# Mutating a nanobody against a GIY-YIG nuclease family protein

A glutamate projects from a strand of the target, next to helices bearing methionine, phenylalanine and lysine side chains. This is the site facing a nanobody (VHH) on a GIY-YIG nuclease family protein from the PVC group. All structures and binding effects described here come from computation, not from experiment.

Target sequence, possibly a single domain: MARVSLSESISASDPRPAAYALLSASRQYIYKGACRNLKERLRDHQAGRCPKTRHRRPLELLHFEYCRDYSEALKMETFLKSGQGRKMLKSLLSE

Starting nanobody: EVQLVESGGGLVQAGDSLRLSCTASGRDSVILRAAWFRQAPGKEREFVSVIRLVLGTTDYADSVRGRFSISADSAKNTVYLQMNSLKPEDTAVYYCAVAFRSSGENRMRESEADHWGQGTQVTVSS

Predicted structure:
Amino acid sequence: MARVSLSESISASDPRPAAYALLSASRQYIYKGACRNLKERLRDHQAGRCPKTRHRRPLELLHFEYCRDYSEALKMETFLKSGQGRKMLKSLLSE
Amino acid sequence: EVQLVESGGGLVQAGDSLRLSCTASGRDSVILRAAWFRQAPGKEREFVSVIRLVLGTTDYADSVRGRFSISADSAKNTVYLQMNSLKPEDTAVYYCAVAFRSSGENRMRESEADHWGQGTQVTVSS
């Protein structure tokens, strides 16, 4: 699957709770997070308002999952930070 | 590459139960959703049930809600569909499907499936 810019991902995203993963341009850094509003949170990352990713821009939305509420987003974030989650995210990079 | 093999289909009488299995092999990718679809003769394939494997949440088509139950056994790489109180209108070829990506929706559309099984026939006589 072709990768898209963060701006395109923001346009396509909904203001819903989600867990997500962002890939740095170097492809050496994957940020994992959870949020109450994916569209707004991605805008924050793009604008440099998130200290942990500010110096890693430009960023790409590697993965996301919308959730019913923030509690589910946190559970999914924990999965993304786990060994199985890292394996899944890395498999997306091979294609 | 993922390959999916369904089993458990057969001929039963109305009111009977059947359990379908779908086993994944050759997995290099993490499966995020697994679903069952069915296709009756002369009809389009329709959604039956889905499970989101990380969260454990499920959803069902209205026609089967309360009668069918989807579950998963991650240790066996297997997804099940328990079909109770079967009716002649449940007669169809049942397909399992998996998705490696999330859309955040409760249901899975056919276009979202990354791999399909071969199908297993379920026939319910009156």

Numbering is sequential along each chain and follows no antibody scheme. Each step mutates the nanobody baseline, the best design so far.

## Step 1: Val54Gln

Val54 in CDR2 rests against the target's Met76 and Phe79. Glutamine scores below the baseline and leaves the complex without a reliable model. A polar amide may suit this greasy patch poorly, at least in the starting design.

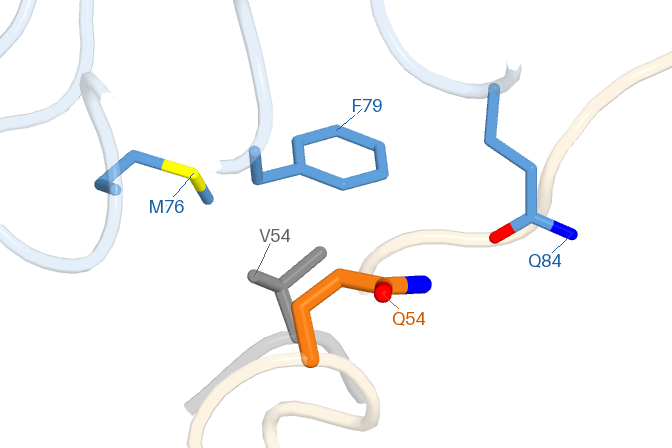
Val54Gln near Met76, Phe79 and Gln84, with the old side chain gray, the new one orange and target residues blue. These views use one predicted model apiece and draw its polar contacts as dashes; a bond that most other predictions lack is treated as absent in the text.

## Step 2: Val30Ala/Leu55Met/Thr57Asp/Gly104Ala

Val30 in CDR1 touches target Met88, and Leu55 in CDR2 touches Lys75. Thr57 grazes the target's Arg68 and Glu72, while Gly104 in CDR3 grazes Arg16 and Tyr66. The set scores level with the baseline and is dropped.

Ala30 retains Met88, Met55 spreads across Glu72, Lys75 and Met76, and Ala104 hydrogen-bonds backbone to backbone with Tyr66. Asp57 pairs with Arg68 but approaches the like-charged Glu72, and the nanobody's Arg52 trades Glu65 for Glu72. Gains and losses may cancel.

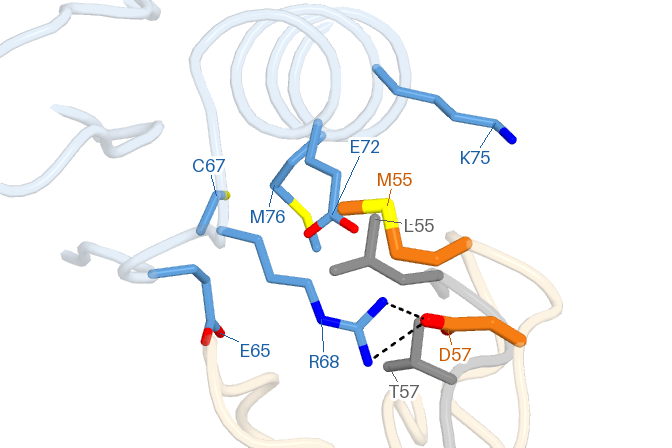
Leu55Met/Thr57Asp with target Glu65, Arg68, Glu72, Lys75 and Met76.

## Step 3: Ser102Lys

Ser102 in CDR3 lies against target Glu65 and hydrogen-bonds to it. The calculation disfavors lysine and finds no dependable placement for the nanobody. Despite its complementary charge, lysine is probably too long here.

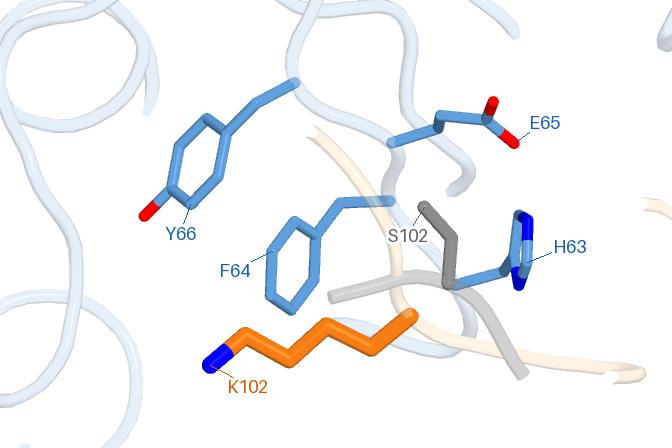
Ser102Lys beside target residues His63 to Tyr66.

## Step 4: Arg52Phe

Arg52 in CDR2 forms a salt bridge with target Glu65 and a hydrogen bond to the Tyr66 backbone. The mutant scores below the baseline. Its binding mode is uncertain, plausibly because a phenyl ring can supply neither interaction.

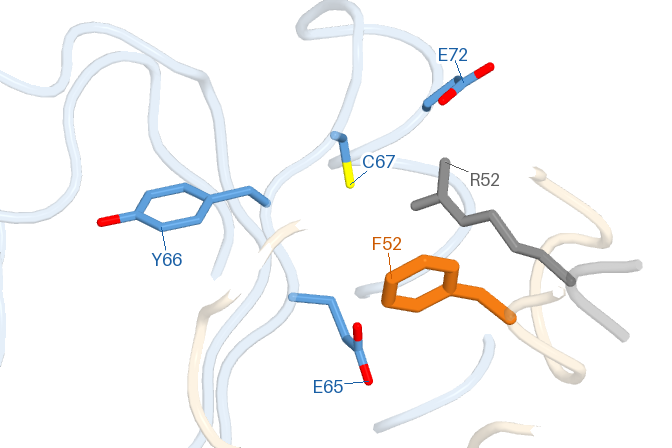
Arg52Phe with target Glu65, Tyr66, Cys67 and Glu72.

## Step 5: Arg101Ile

Arg101 in CDR3 has no persistent partner on the target. Isoleucine makes no appreciable difference to the calculation, so the baseline stands. Ile101 meets target Leu92 and the nanobody's Arg33 pairs with Glu65, apparently without net benefit.

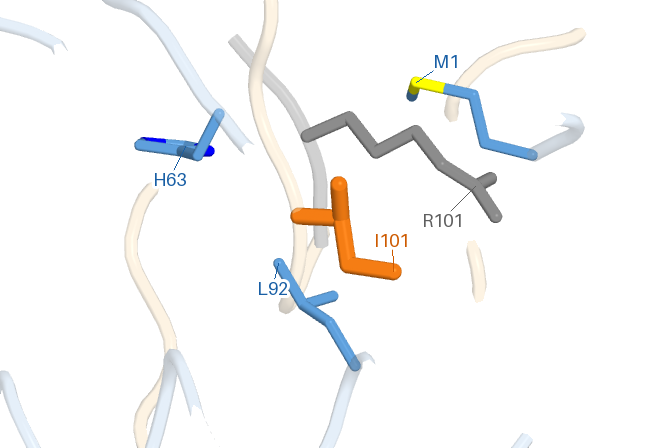
Arg101Ile near target Met1, His63 and Leu92.

## Step 6: Val30Asp

Val30 leans on target Met88. Aspartate is disfavored, and the predicted complex becomes unreliable. Burying a carboxylate against methionine is likely costly, whereas the nonpolar alanine kept this contact in step 2.

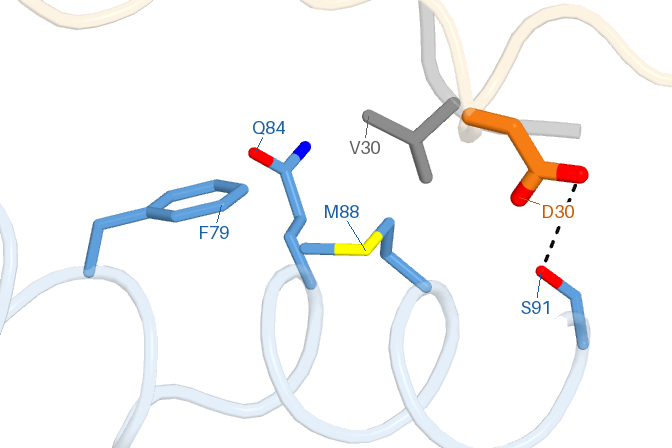
Val30Asp with target Phe79, Gln84, Met88 and Ser91.

## Step 7: Ser103Arg

Ser103 in CDR3 makes no lasting contact with the target. Arginine scores above the baseline and is carried forward. Arg103 lies against target Phe64, which its long side chain and flat guanidinium may suit. Elsewhere, the nanobody's Val30 reaches Lys87 and Arg52 adds a salt bridge to Glu72, though Ser102 loses its hydrogen bond to Glu65.

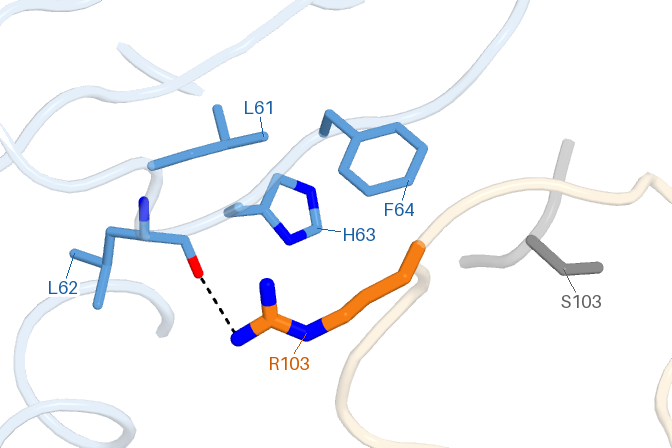
Ser103Arg beside target residues Leu61 to Phe64.

## Step 8: Ser102Asp

Ser102 still sits against target Glu65. With aspartate the design scores far below the baseline, and no credible complex emerges. Repulsion between carboxylates probably compounds the crowding suspected with lysine.

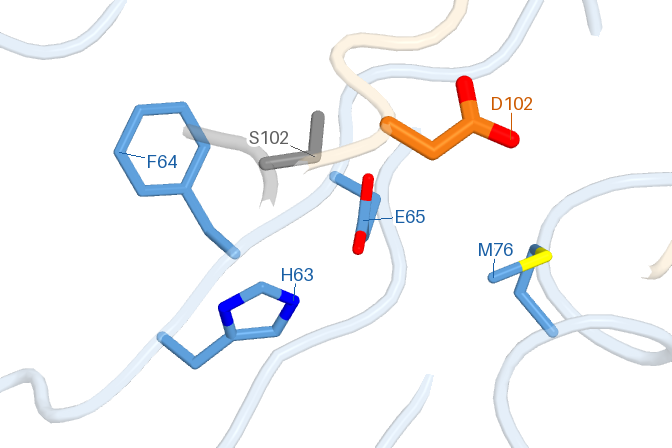
Ser102Asp with target His63, Phe64, Glu65 and Met76.

## Step 9: Arg52Phe

Arg52 now bridges the target's Glu65 and Glu72 and bonds to the Tyr66 backbone. Phenylalanine is again disfavored by the calculation. The docking is once more uncertain, consistent with this acidic spot preferring a cationic hydrogen-bond donor.

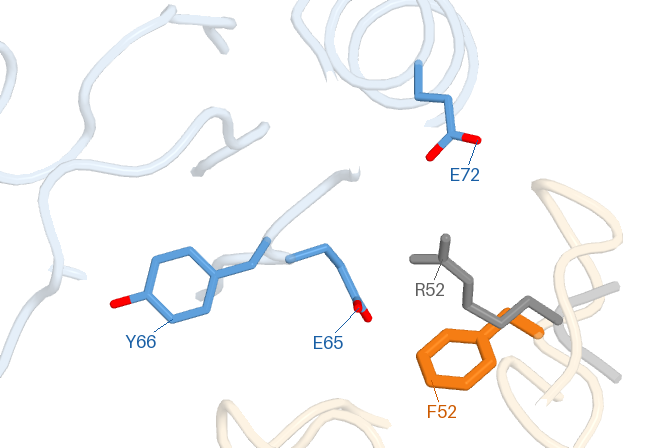
Arg52Phe near target Glu65, Tyr66 and Glu72.

## Step 10: Gly104Arg

Gly104 skims the target strand from Phe64 to Tyr66. Arginine scores below the baseline. It finds no stable partner, and its bulk may keep the loop from approaching the strand.

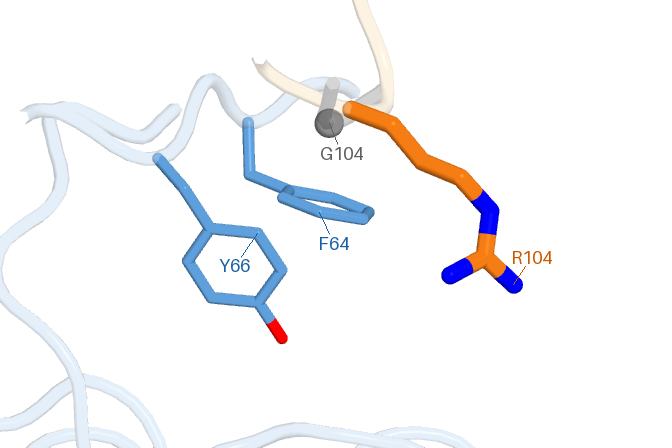
Gly104Arg with target Phe64 and Tyr66.

## Step 11: Arg101Met

In this baseline, Arg101 touches target Leu92 and forms a salt bridge with Glu95. The calculation disfavors methionine and cannot place the nanobody with confidence. Losing the charge pair may matter, since isoleucine was harmless when that pair was absent.

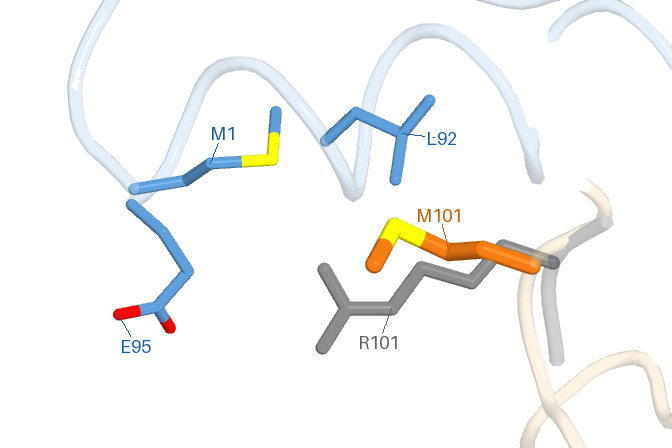
Arg101Met near target Met1, Leu92 and Glu95.

## Step 12: Asn106Leu

Asn106 in CDR3 has no steady hold on the target. Leucine scores far above the baseline and is kept.

Leu106 does not engage the target either, so the effect is probably indirect, perhaps through loop shape. The nanobody's Gly104 gains a backbone-to-backbone hydrogen bond with Tyr66, and Arg52 now touches Met76. Against that, Arg52 releases Glu72, Arg103 loosens from Phe64, and Glu105 nears the target's like-charged Asp14.

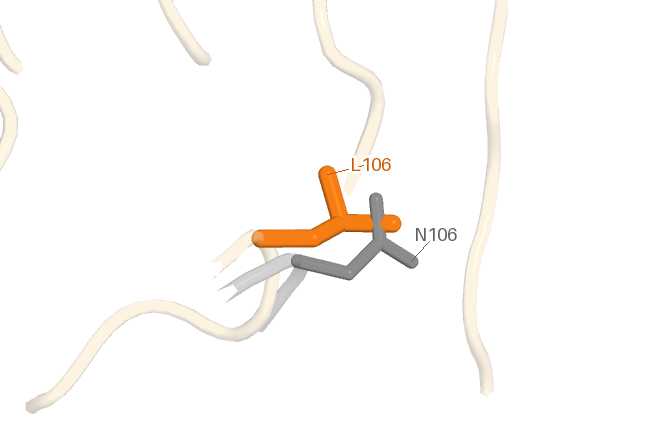
Asn106Leu, with no target residue close enough to draw.

## Step 13: Arg33Tyr/Val54Gln/Arg103His/Met108Leu

Arg33 in CDR1 and Met108 in CDR3 lack regular target contacts. Val54 covers the target's Met76 and Phe79, and Arg103 only brushes Phe64. The combination is favored by the calculation and becomes the baseline.

Tyr33 hydrogen-bonds to Glu65, Gln54 retains Phe79, His103 still brushes Phe64, and Leu108 stays clear of the target. The nanobody's Arg52 loses its bond to the Tyr66 backbone. No single mutation can be credited, but Val54Gln, disfavored alone in step 1, is evidently tolerated in this setting.

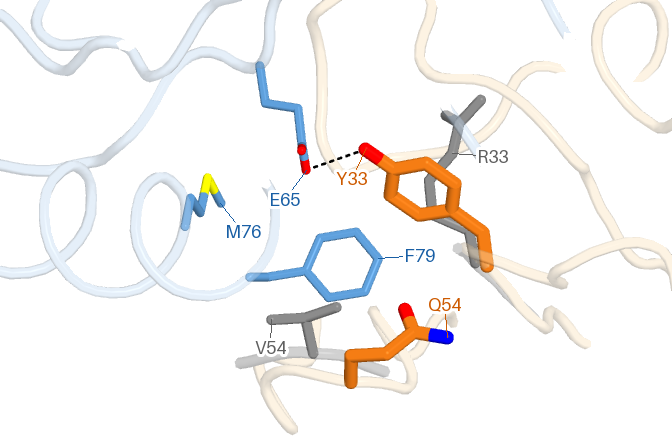
Val54Gln/Arg33Tyr with target Glu65, Met76 and Phe79.

## Step 14: Asp28Gln

Asp28 in CDR1 hydrogen-bonds through its backbone to target Lys87. Glutamine scores about even with the baseline and is not adopted. Gln28 only grazes Lys87, suggesting that this contact contributes little.

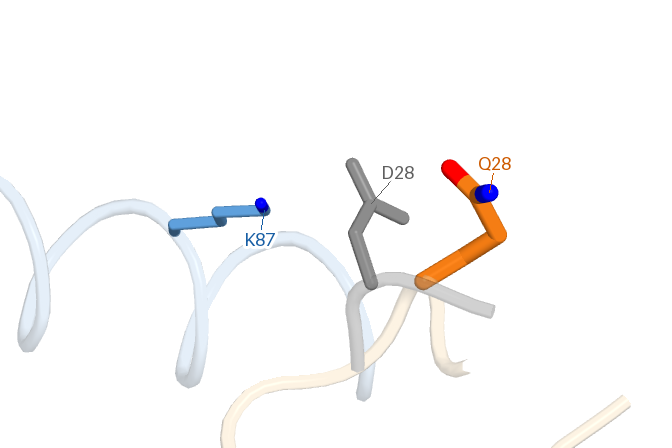
Asp28Gln beside target Lys87.

## Step 15: Arg52His/Gln54Ile/Ser102Arg/Gly104Phe

Arg52 pairs with target Glu65, and Gln54 touches Phe79. Ser102 lies against Glu65 and bonds to the Phe64 backbone, while Gly104 bonds to the Tyr66 backbone. Together the mutations score far below the baseline.

His52 makes a hydrogen bond to Glu65 in place of the salt bridge, and Ile54 covers Met76 and Phe79. Arg102 shifts to His63, and Phe104 merely skims Phe64 and Tyr66. The lost salt bridge and strand hydrogen bonds are plausible causes, though their effects cannot be separated.

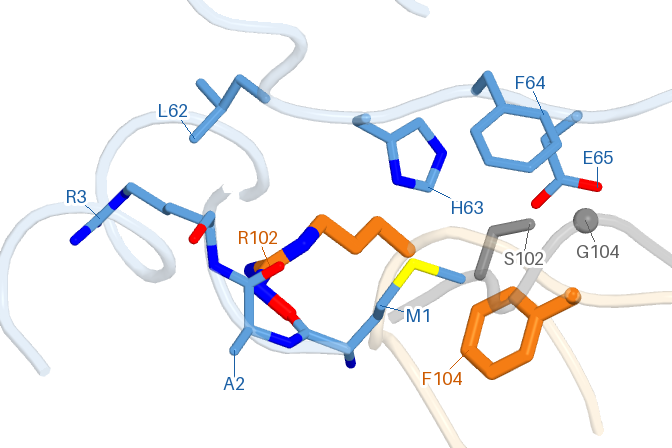
Ser102Arg/Gly104Phe with target Met1 to Arg3 and Leu62 to Glu65.

## Step 16: Arg101Tyr

Arg101 rests on target Leu92. Tyrosine is disfavored by the calculation. It keeps that same contact, so the contacts do not explain the loss.

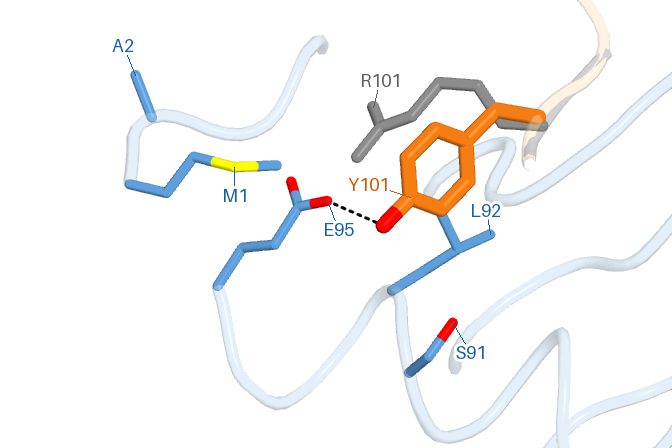
Arg101Tyr near target Ser91, Leu92 and Glu95.

## Step 17: Ser102Thr

Ser102 nestles against target Glu65 while bonding to the Phe64 backbone. Threonine, just a methyl group larger, scores far below the baseline. Thr102 loses the bond and only brushes His63 to Glu65, although the nanobody's Thr57 gains a hydrogen bond to Glu72. With lysine and aspartate also disfavored, tight space is the likeliest common cause.

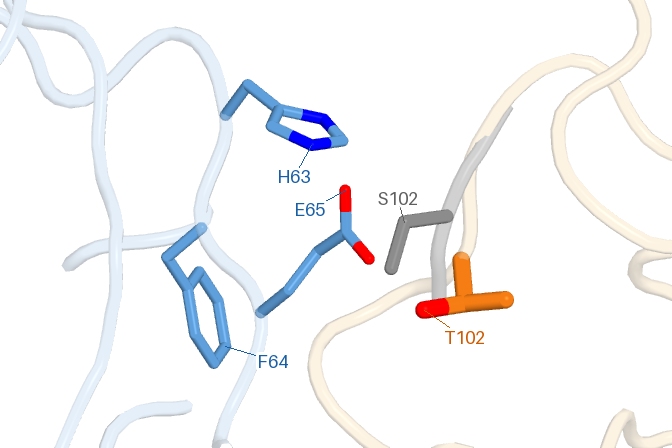
Ser102Thr with target His63, Phe64 and Glu65.

## Step 18: Leu55Trp

Leu55 lies across the target's Lys75 and Met76. The calculation strongly disfavors tryptophan. Trp55 touches the same residues, but the nanobody's Leu32 loses contact with Phe79. The rigid indole may push neighboring loops off the helix, a problem not apparent with flexible methionine in step 2.

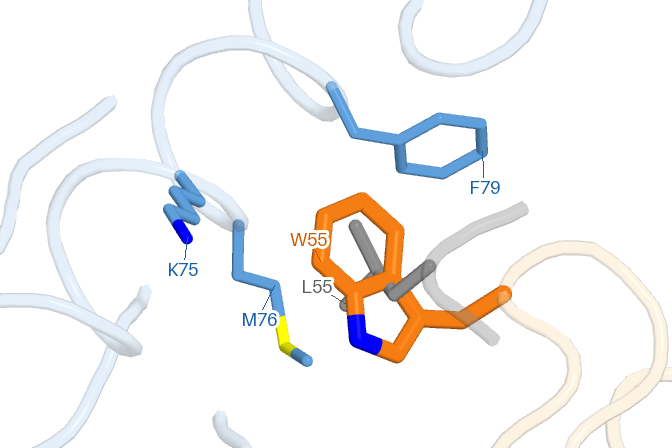
Leu55Trp with target Lys75, Met76 and Phe79.

## The resulting design

The best design is the baseline from step 13, carrying Arg33Tyr/Val54Gln/Ser103His/Asn106Leu/Met108Leu relative to the start. It scores far above the starting nanobody, and its interface is predicted with confidence.

Final nanobody: EVQLVESGGGLVQAGDSLRLSCTASGRDSVILYAAWFRQAPGKEREFVSVIRLQLGTTDYADSVRGRFSISADSAKNTVYLQMNSLKPEDTAVYYCAVAFRSHGELRLRESEADHWGQGTQVTVSS

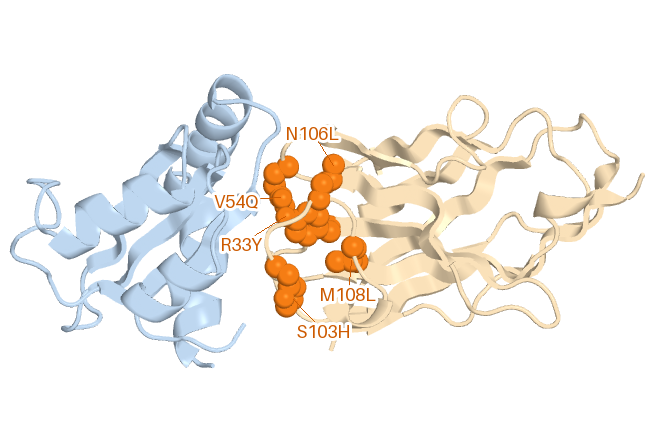
The final complex, with the target pale blue, the nanobody pale orange and side chains that differ from the start as orange spheres.

## What this target wants from a binder

The predictions favor polar partners around target Glu65: a salt bridge from the nanobody's Arg52, joined in the best design by a hydrogen bond from Tyr33. Along the same strand they favor small CDR3 residues, with Ser102 bonding to the Phe64 backbone and Gly104 to that of Tyr66. Leucine at nanobody position 106 brings a large predicted gain, apparently by supporting this arrangement indirectly.

On the target's helices, moderately sized nonpolar side chains do most of the modelled work: Val30 against Gln84, Lys87 and Met88, Leu32 against Phe79 and Met88, and Leu55 against Lys75 and Met76. Position 54 touches Phe79 and accepts glutamine only in combination with other mutations. At 101, beside target Leu92, nothing tried improves on arginine.

The calculation argues against a negative charge at nanobody position 30, phenylalanine at 52, tryptophan at 55, anything larger than serine at 102, and bulky side chains at 104.